# Mutating a nanobody against an SH3b domain-containing protein

A site built largely from beta strands poses a chemical problem: greasy and aromatic side chains lie beside polar groups, and a binder must cover the former without leaving the latter short of hydrogen bonds. Our example is an SH3b domain-containing protein from Pseudomonadota, and the binder is a nanobody. All structures and outcomes here come from computed predictions, with no affinity ever measured.

Target sequence: MSRFFLVALFIACGAGAAEFRSVQDNAAVLYDAPSRAATALYVVSRNYPLEVIVNLEAWVKVRDHAGALTWIERKSLGDKRMVLVIAPSAEARQRPEDGAPPAFSAAQNVALELLEAAPNGWLHVRHADGATGFLRAASVWGD

Starting nanobody: QVQLQESGGGLVQAGGSLRLSCAASGNGGIPVFMGWYRQAPGKEREFVAAIKVDGSTKYADSVKGRFTISRDNAKNTVYLQMNSLKPEDTAVYYCASGGDRYWGQGTQVTVSS

Predicted starting complex, target first:
Amino acid sequence: MSRFFLVALFIACGAGAAEFRSVQDNAAVLYDAPSRAATALYVVSRNYPLEVIVNLEAWVKVRDHAGALTWIERKSLGDKRMVLVIAPSAEARQRPEDGAPPAFSAAQNVALELLEAAPNGWLHVRHADGATGFLRAASVWGD
Amino acid sequence: QVQLQESGGGLVQAGGSLRLSCAASGNGGIPVFMGWYRQAPGKEREFVAAIKVDGSTKYADSVKGRFTISRDNAKNTVYLQMNSLKPEDTAVYYCASGGDRYWGQGTQVTVSS
């Protein structure tokens, strides 16, 4: 006699980890639909971070730091991990602590390379000019 | 979302000039389209002028030669220079981005005869 075990299907209500990509072209267009015939909304520059929401064959639905949902051509996205300064300015420090000497400052909307997460809400980042430092995760979007 | 803030409206005599400004704040991208629309009392909102990220412009026939649209992409700001104003230019002027997707609060322009 064969016994069939019914495996209960668990429908997990959980969000996966957010998936971030960045613009790999010098400039990329964000559209209101997945077509070049759609309305072109914004031009974003290289390293602009975007959250991946929907993957199609040639198009990706993305969310920006302002919460807007738009479409970008898949070929314009790369794997480089970037964060965007959302505070009026962000001060990166030489060590991951509030009293550490400053390393550099970045203005709002500057993109920084995410090198690694550090404990206690710090991120290790690299500026486009090559400077590195630690800044508060609350100052940026895309981690 | 994207926020658009107009300024520069006011009261002006016929034949006078005003310069409107609209600053866009939002995602840090450069809006492909920025433009101006206007709505006079009791009328439909109408197109005035638009400028694309590449600098190309379009004007309503009623304002050609009198109004000039320009933009500063570094500031994400669009300008409307309005010369030789007429009483029929009286309206609330709205800044727009993303075609007609995003709108400012509007700025009143009143041209007295």
């Amino acid at each position: 006699m064969s016994r069939f075990f019914l495996v209960a299907l668990f429908i997990a209500c959980g969000a996966g980890a957010a998936e971030f990509r960045s613009v790999q072209d010098n400039a990329a267009v964000l559209y209101d639909a997945p077509s070049r015939a759609a309305t072109a909304l914004y031009v974003v520059s290289r390293n602009y971070p975007l959250e991946v929401i929907v993957n199609l064959e040639a198009w990706v639905k993305v969310r920006d730091h302002a919460g807007a949902l738009t479409w970008i051509e898949r070929k314009s996205l790369g794997d480089k991990r970037m964060v965007l300064v959302i505070a009026p300015s962000a001060e990166a420090r030489q060590r991951p602590e509030d009293g550490a000497p400053p390393a550099f400052s970045a203005a709002q909307n500057v993109a920084l390379e995410l090198l690694e997460a550090a404990p206690n809400g710090w991120l290790h980042v690299r500026h486009a000019d090559g400077a590195t430092g630690f800044l508060r995760a609350a100052s940026v979007w895309g981690d | 979302q994207v926020q658009l803030q107009e300024s520069g409206g006011g009261l002006v005599q016929a034949g006078g000039s005003l310069r409107l400004s609209c600053a866009a704040s939002g995602n840090g991208g450069i809006p492909v389209f920025m433009g101006w629309y206007r709505q006079a009392p009791g009328k439909e909102r109408e197109f005035v002028a638009a400028i694309k990220v590449d600098g190309s412009t379009k004007y309503a026939d009623s304002v050609k030669g009198r109004f000039t649209i320009s933009r500063d992409n570094a500031k994400n700001t669009v300008y409307l220079q309005m010369n030789s104003l007429k009483p029929e230019d009286t309206a609330v002027y709205y800044c727009a981005s993303g075609g007609d997707r995003y709108w400012g609060q509007g700025t009143q322009v009143t041209v007295s005869s």

Numbering runs sequentially along each chain, not by an antibody scheme. Residues belong to the nanobody unless assigned to the target. Each design is built from and compared with the parent sequence, the best one so far.

## G26S, P31R and V32W

All three positions lie in CDR1. Gly26 brushes target His65 and Ala66, and Pro31 rests on target Tyr42. Val32 contacts target Ala40, Leu41 and Tyr42, pairing its backbone with that of Leu41.

This design is predicted to bind far worse, and no reliable pose emerges. Bulky side chains may crowd the paired backbones, though no single mutation can be blamed.

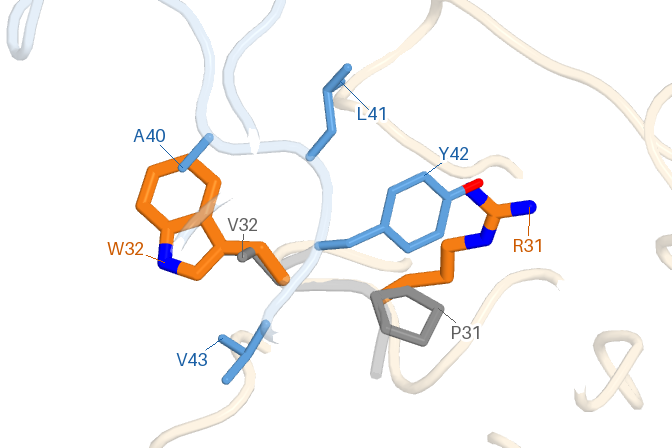
V32W and P31R, overlaid on the parent's pose near target Ala40, Leu41 and Tyr42, with old side chains gray, new ones orange and target residues blue. Only one of the repeated predictions is pictured each time, with dashes for its possible hydrogen bonds; only those that persist from model to model count as bonds in the text.

## V32A, V53R and G98N

Val32 shrinks from its place against target Ala40 to Tyr42. Val53 in CDR2 grazes target Val43, and Gly98 in CDR3 grazes target Thr39 and Leu41.

The variant is expected to be a far weaker binder. Its placement is uncertain, but lost packing at 32 or a charge beside a nonpolar surface could contribute.

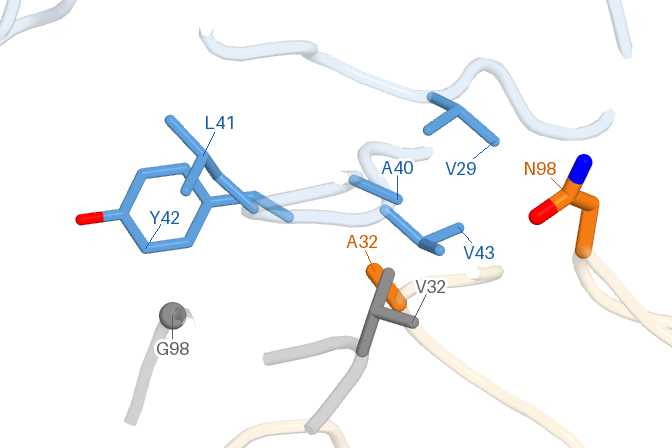
V32A and G98N beside target Ala40, Leu41, Tyr42 and Val43.

## G28K, V53T and R101K

Gly28 in CDR1 lightly meets target His65 and Asn109, Val53 brushes target Val43, and Arg101 in CDR3 lies against target Leu41.

The combination is computed to be strongly unfavorable. Without a dependable pose, contacts cannot explain why.

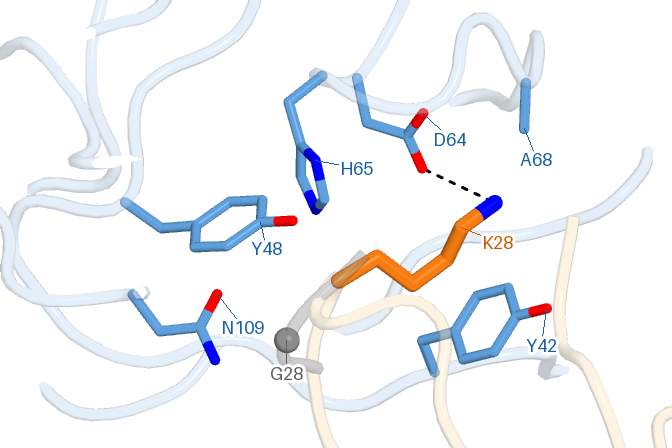
G28K with target Tyr48, Asp64, His65 and Asn109.

## V32M and R101W

Val32 and Arg101 both lean on target Leu41, and both become large hydrophobic residues.

Binding is predicted to be far worse, again with no trustworthy pose. Tryptophan, alanine and methionine at 32 have all accompanied large setbacks. Perhaps valine's compact, strand-favoring shape matters, although it never changes alone.

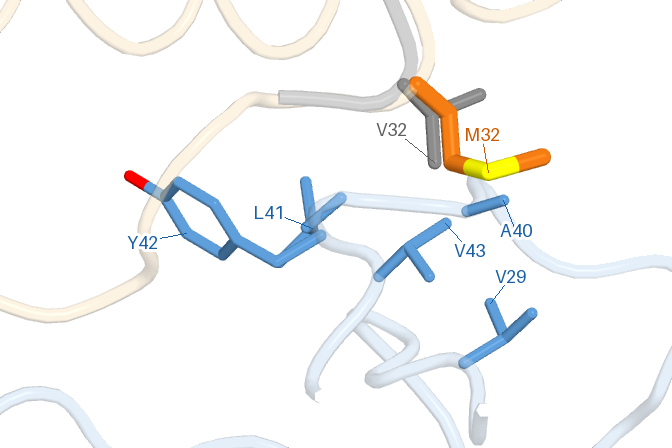
V32M, overlaid on the parent's pose, near target Ala40, Leu41 and Tyr42.

## N27H, G28H and G29V

Asn27 in CDR1 contacts target Tyr42 and hydrogen-bonds to target Asp64, while its backbone bonds to target Tyr48 and His65. Gly28 skims target His65 and Asn109, and Gly29 skims target Tyr42 to Val44.

We get a design expected to be a weaker binder, with no well-defined pose. Replacing Asn27 may sacrifice its polar contacts.

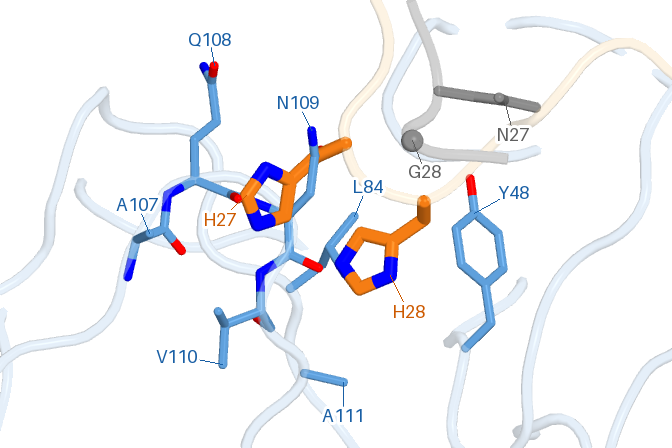
N27H and G28H, overlaid on the parent's pose, near target Tyr48, Gln108 and Asn109.

## G26D and F33R

Gly26 has only glancing contact with target His65 and Ala66. Phe33, also in CDR1, has no lasting contact.

This pair is predicted to bind better, and the design becomes the parent sequence. Asp26 hydrogen-bonds to target Asn109, while Arg33 stays out of contact. Asn27 loses its packing against target Asp64, and Pro31 its packing against target Tyr42. A carboxylate is a good partner for an amide and plausibly explains the gain, but Arg33 could act indirectly.

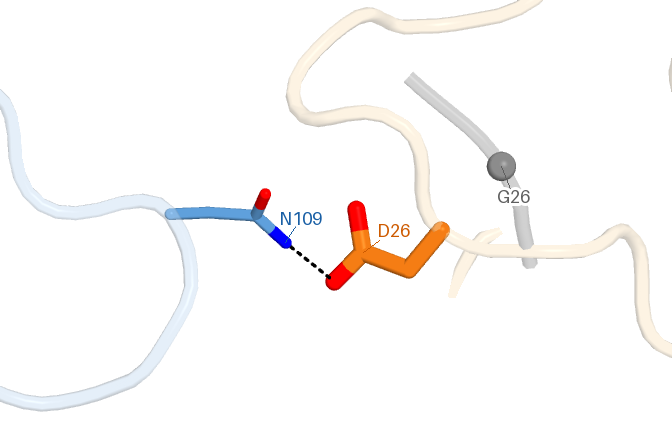
G26D beside target Asn109.

## D26G, G29L and K52N

Asp26 bonds to target Asn109, Gly29 skims target Tyr42, Val43, Val44 and Tyr48, and Lys52 in CDR2 makes no persistent contact.

The changes are computed to be unfavorable. Leu29 does settle against target Tyr42, Val44 and Tyr48, and the Gly26 backbone bonds to target His65; Asn52 remains uninvolved. Pro31 regains target Tyr42 as Val2 loses it. Removing the carboxylate may cost more than leucine supplies.

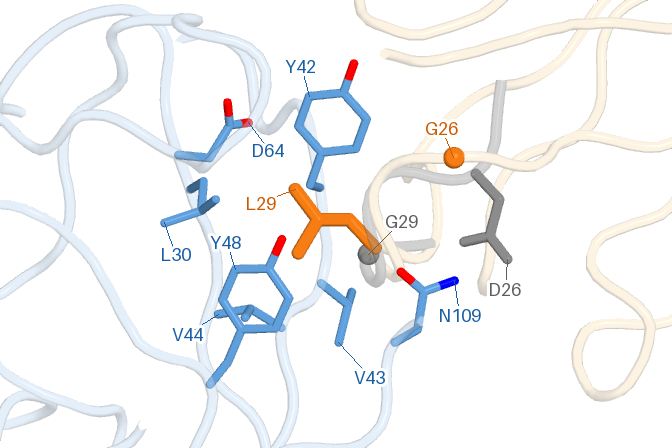
G29L and D26G with target Tyr42, Val44, Tyr48 and Asn109.

## G29I, G98N and D100G

Gly29 still hovers over target Tyr42 to Val44 and Tyr48. In CDR3, Gly98 grazes target Thr39 and Leu41, while Asp100 has no stable partner.

The result is expected to be a much stronger binder and takes over as the parent sequence. Ile29 nestles against target Tyr42, Val44, Tyr48 and Asp64. Asn98 rests on target Leu41 and hydrogen-bonds to its backbone, while Gly100 stays out of contact.

Nearby bonds rearrange. Asp26 trades its bond to target Asn109 for one to Tyr48, the Ser25 backbone picks up Asn109, and the Asn27 backbone releases target Tyr48 and His65. Covering a hydrophobic patch and satisfying a backbone polar group probably both help, though their shares are unknown. G98N also appeared in an earlier setback, so its neighbors in a design evidently matter.

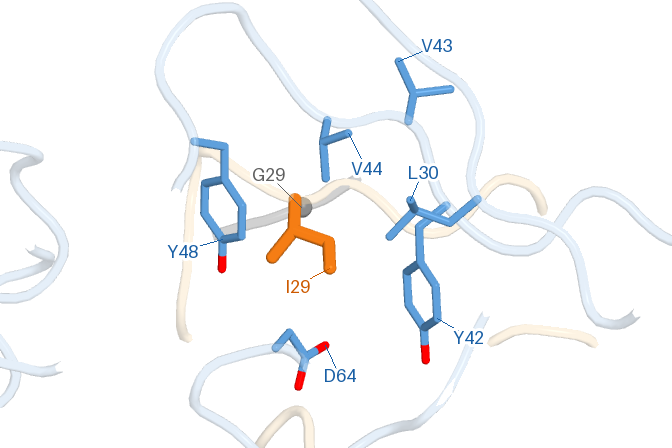
G29I with target Tyr42, Val44, Tyr48 and Asp64.

## N98S and Y102L

Asn98 both touches and bonds to target Leu41. Tyr102 in CDR3 brushes target Tyr42 and Ala68.

The new sequence is predicted to bind worse. Ser98 keeps the hydrogen bond but loses the packing, and Leu102 only grazes target Tyr42. Either smaller side chain may cover the surface less well.

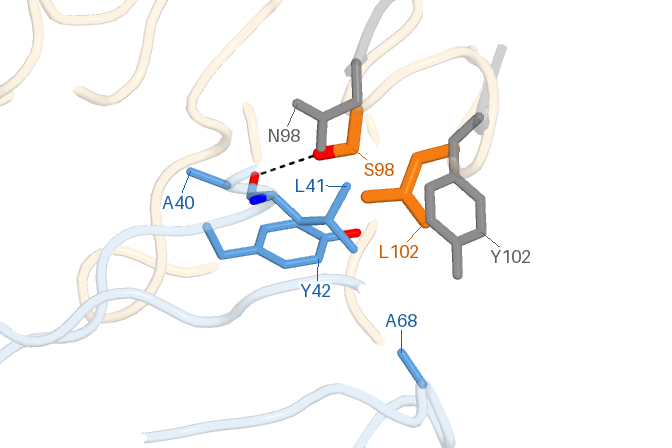
N98S and Y102L near target Leu41, Tyr42 and Ala68.

## D26G, I29L and N98G

In the parent sequence, Asp26 bonds to target Tyr48 and His65 and lies against target Asn109. Ile29 covers the patch around target Val44, and Asn98 holds target Leu41.

Together these mutations are computed to be highly unfavorable. Gly26 merely brushes target His65, Leu29 retains only target Tyr42 and Tyr48, and Gly98 loses contact. The backbone bonds from Ser25 to target Asn109 and Gly28 to target Ser45 vanish. Arg101 leaves target Leu41 for a salt bridge with target Asp32, which apparently cannot compensate.

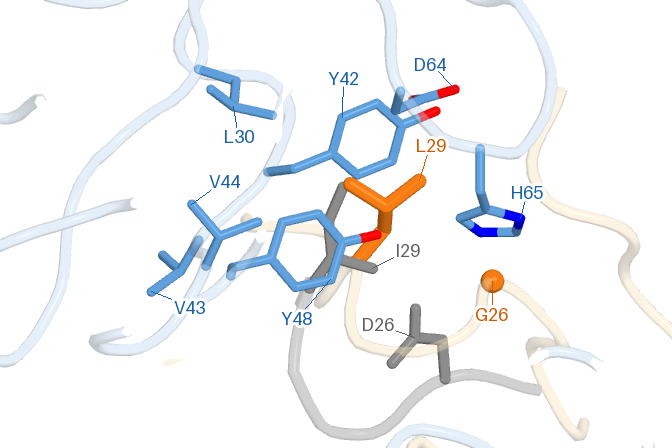
I29L and D26G with target Tyr42, Val44, Tyr48 and His65.

## I30V, V53A and N98Y

Ile30 in CDR1 pairs its backbone with target Val43, against which Val53 now rests. Asn98 bonds to the target Leu41 backbone.

A far weaker binder is expected, and it cannot be placed reliably. Trimming side chains near target Val43 may leave a gap, or tyrosine may be too large for the asparagine's place.

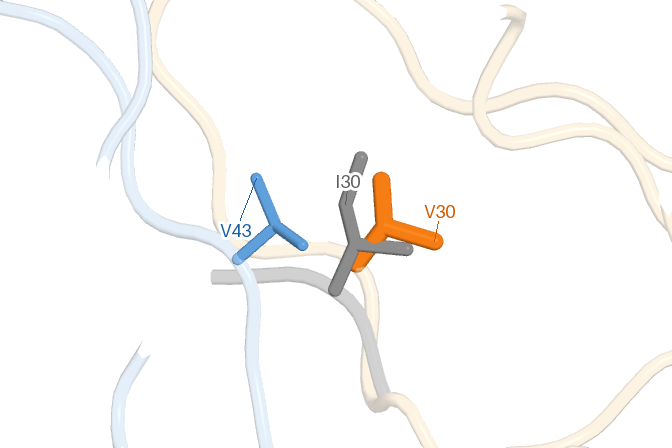
I30V beside target Val43.

## D26G and I29L

Asp26 again gives up its side chain, which bonds to target Tyr48 and His65. Ile29, against target Tyr42, Val44, Tyr48 and Asp64, becomes its isomer.

This design is predicted to bind worse. Gly26 bonds to target His65 through its backbone, and Leu29 misses target Val44. Asn27 gains contacts, but Ser25 and Gly28 lose their backbone bonds, suggesting a less well seated loop. The drop is milder than when N98G is included, which supports a contribution from Asn98.

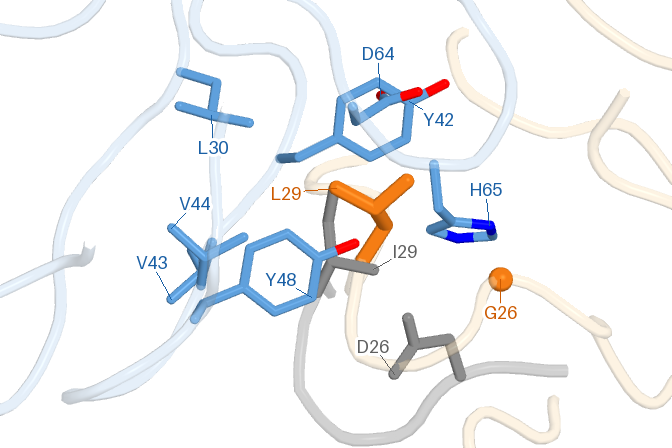
I29L and D26G near target Val44, Tyr48, Asp64 and His65.

## D26G and N98G

Glycine replaces both Asp26, partner of target Tyr48 and His65, and Asn98, partner of target Leu41.

The pair is computed to be very unfavorable. Gly26 only skims target Asn109 and Gly98 only target Tyr42. Ser25 loses its bond, and Arg101 leaves target Leu41. Ile29 is still present, so its packing seems insufficient without these polar anchors.

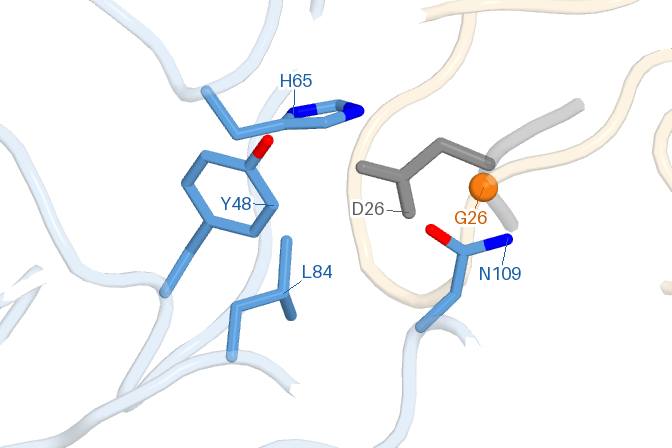
D26G with target Tyr48, His65 and Asn109.

## I29V, N98S and Y102A

Ile29 spans target Tyr42, Val44, Tyr48 and Asp64, Asn98 holds target Leu41, and Tyr102 grazes target Tyr42 and Ala68. All three shrink.

The variant is expected to be a much weaker binder. Val29 no longer reaches target Asp64 and Ala102 loses contact, while Ser98 both bonds to and touches target Leu41. Small packing losses may add up, but the contacts hardly explain so large a drop.

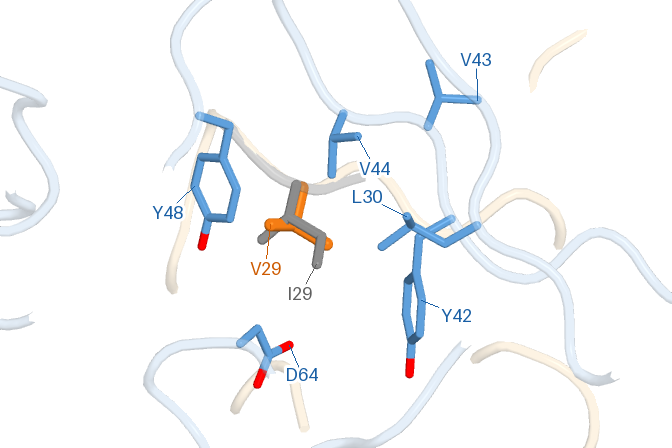
I29V with target Tyr42, Val44, Tyr48 and Asp64.

## G28E and R101H

Gly28 pairs its backbone with target Ser45, and Arg101 lies against target Leu41.

Predicted binding is worse. Yet Glu28 keeps the pairing, adds a hydrogen bond to target Ser45 and touches target Tyr48, while His101 still meets target Leu41. The contacts do not account for the loss; stripping water from the glutamate is one possible cost.

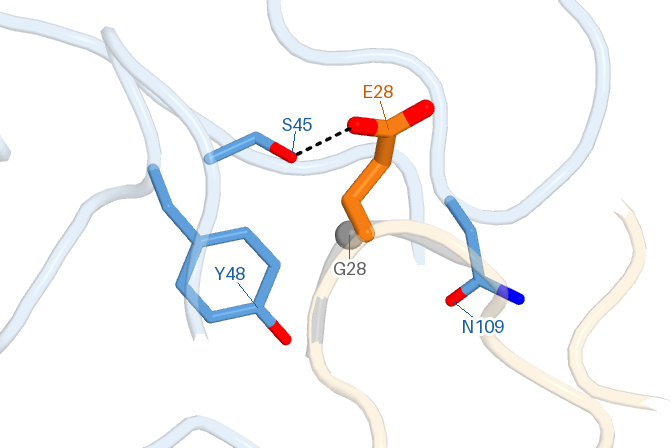
G28E near target Ser45, Tyr48 and Asn109.

## D26G, I29G and R33F

Three positions revert to their starting residues: Asp26, bonded to target Tyr48 and His65; Ile29, on the hydrophobic patch; and Arg33, with no steady partner.

The reversal is computed to be strongly unfavorable. Gly26 makes a backbone bond to target His65, Gly29 only skims the patch, and Phe33 stays out of contact. Ser25, Gly28 and Asn98 all lose hydrogen bonds, suggesting that CDR1 side chains help position CDR3 too.

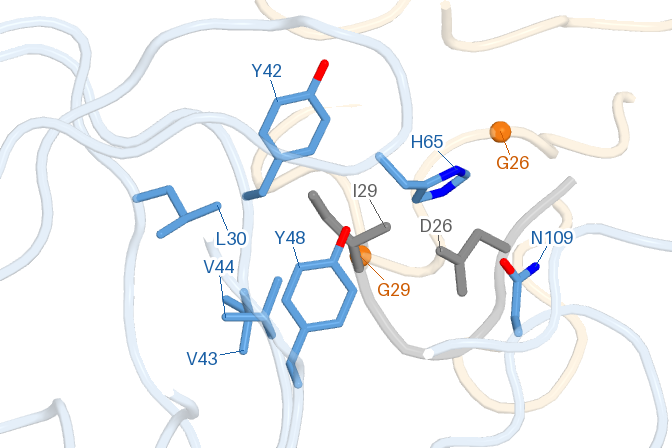
I29G and D26G with target Tyr42, Val44, Tyr48 and His65.

## D26N and I30F

Asp26, bonded to target Tyr48 and His65, loses its charge but keeps its size. Ile30, backbone-paired with target Val43, becomes aromatic.

This design is predicted to bind far worse. Phe30 preserves the pairing, but Asn26 only brushes target Asn109. Ser25 loses its bond, and Arg101 slips off target Leu41. The carboxylate may be needed, although phenylalanine's bulk could also displace the loop.

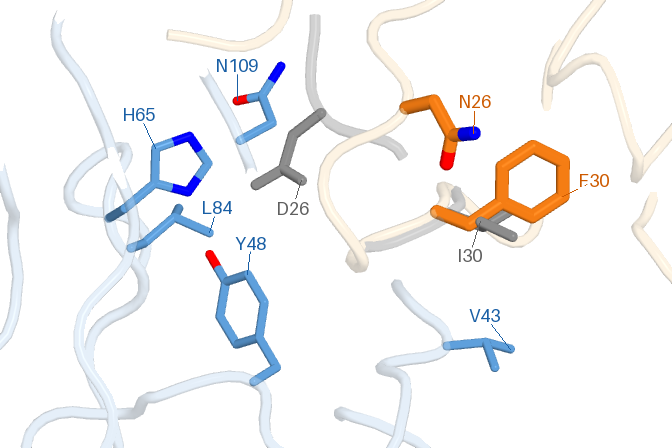
D26N and I30F with target Val43, Tyr48, His65 and Asn109.

## What the predictions favor

The best design carries G26D, G29I, F33R, G98N and D100G. It is predicted to bind far better than the starting nanobody, with a confidently modelled interface.

Final sequence: QVQLQESGGGLVQAGGSLRLSCAASDNGIIPVRMGWYRQAPGKEREFVAAIKVDGSTKYADSVKGRFTISRDNAKNTVYLQMNSLKPEDTAVYYCASNGGRYWGQGTQVTVSS

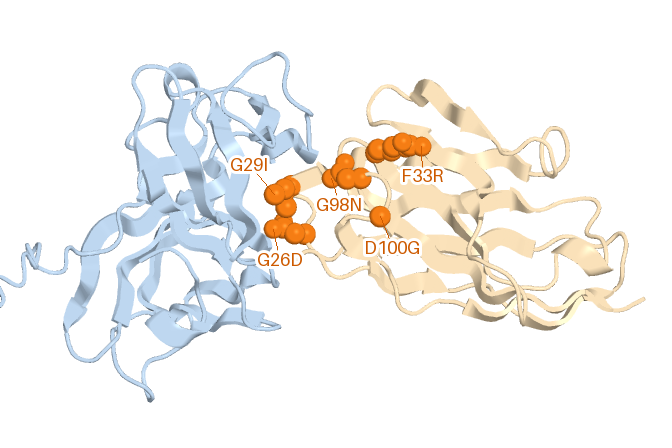
The final complex, with the target pale blue, the nanobody pale orange and side chains that differ from the start as orange spheres.

The predictions favor a CDR1 that runs along the target's strand, with the backbones of Gly28, Ile30 and Val32 bonded to target Ser45, Val43 and Leu41. Around this pairing, they favor a carboxylate at 26 for target Tyr48 and His65, isoleucine at 29 for the patch formed by target Tyr42, Val44 and Tyr48, and asparagine at 98 for the target Leu41 backbone. Pro31, Val53 and Arg101 add packing against target Tyr42, Val43 and Leu41, respectively. Arg33 and Gly100 have no demonstrated role.

The changes to avoid, judging by predicted binding, are removing the charge at 26, shrinking or reshaping Ile29, stripping Asn98, and resizing Ile30 or Val32. Because mutations come in groups, most of these preferences are inferred from patterns. Extra contacts alone are a poor guide: this target appears to want compact side chains that fill its surface while leaving the backbone hydrogen bonds intact.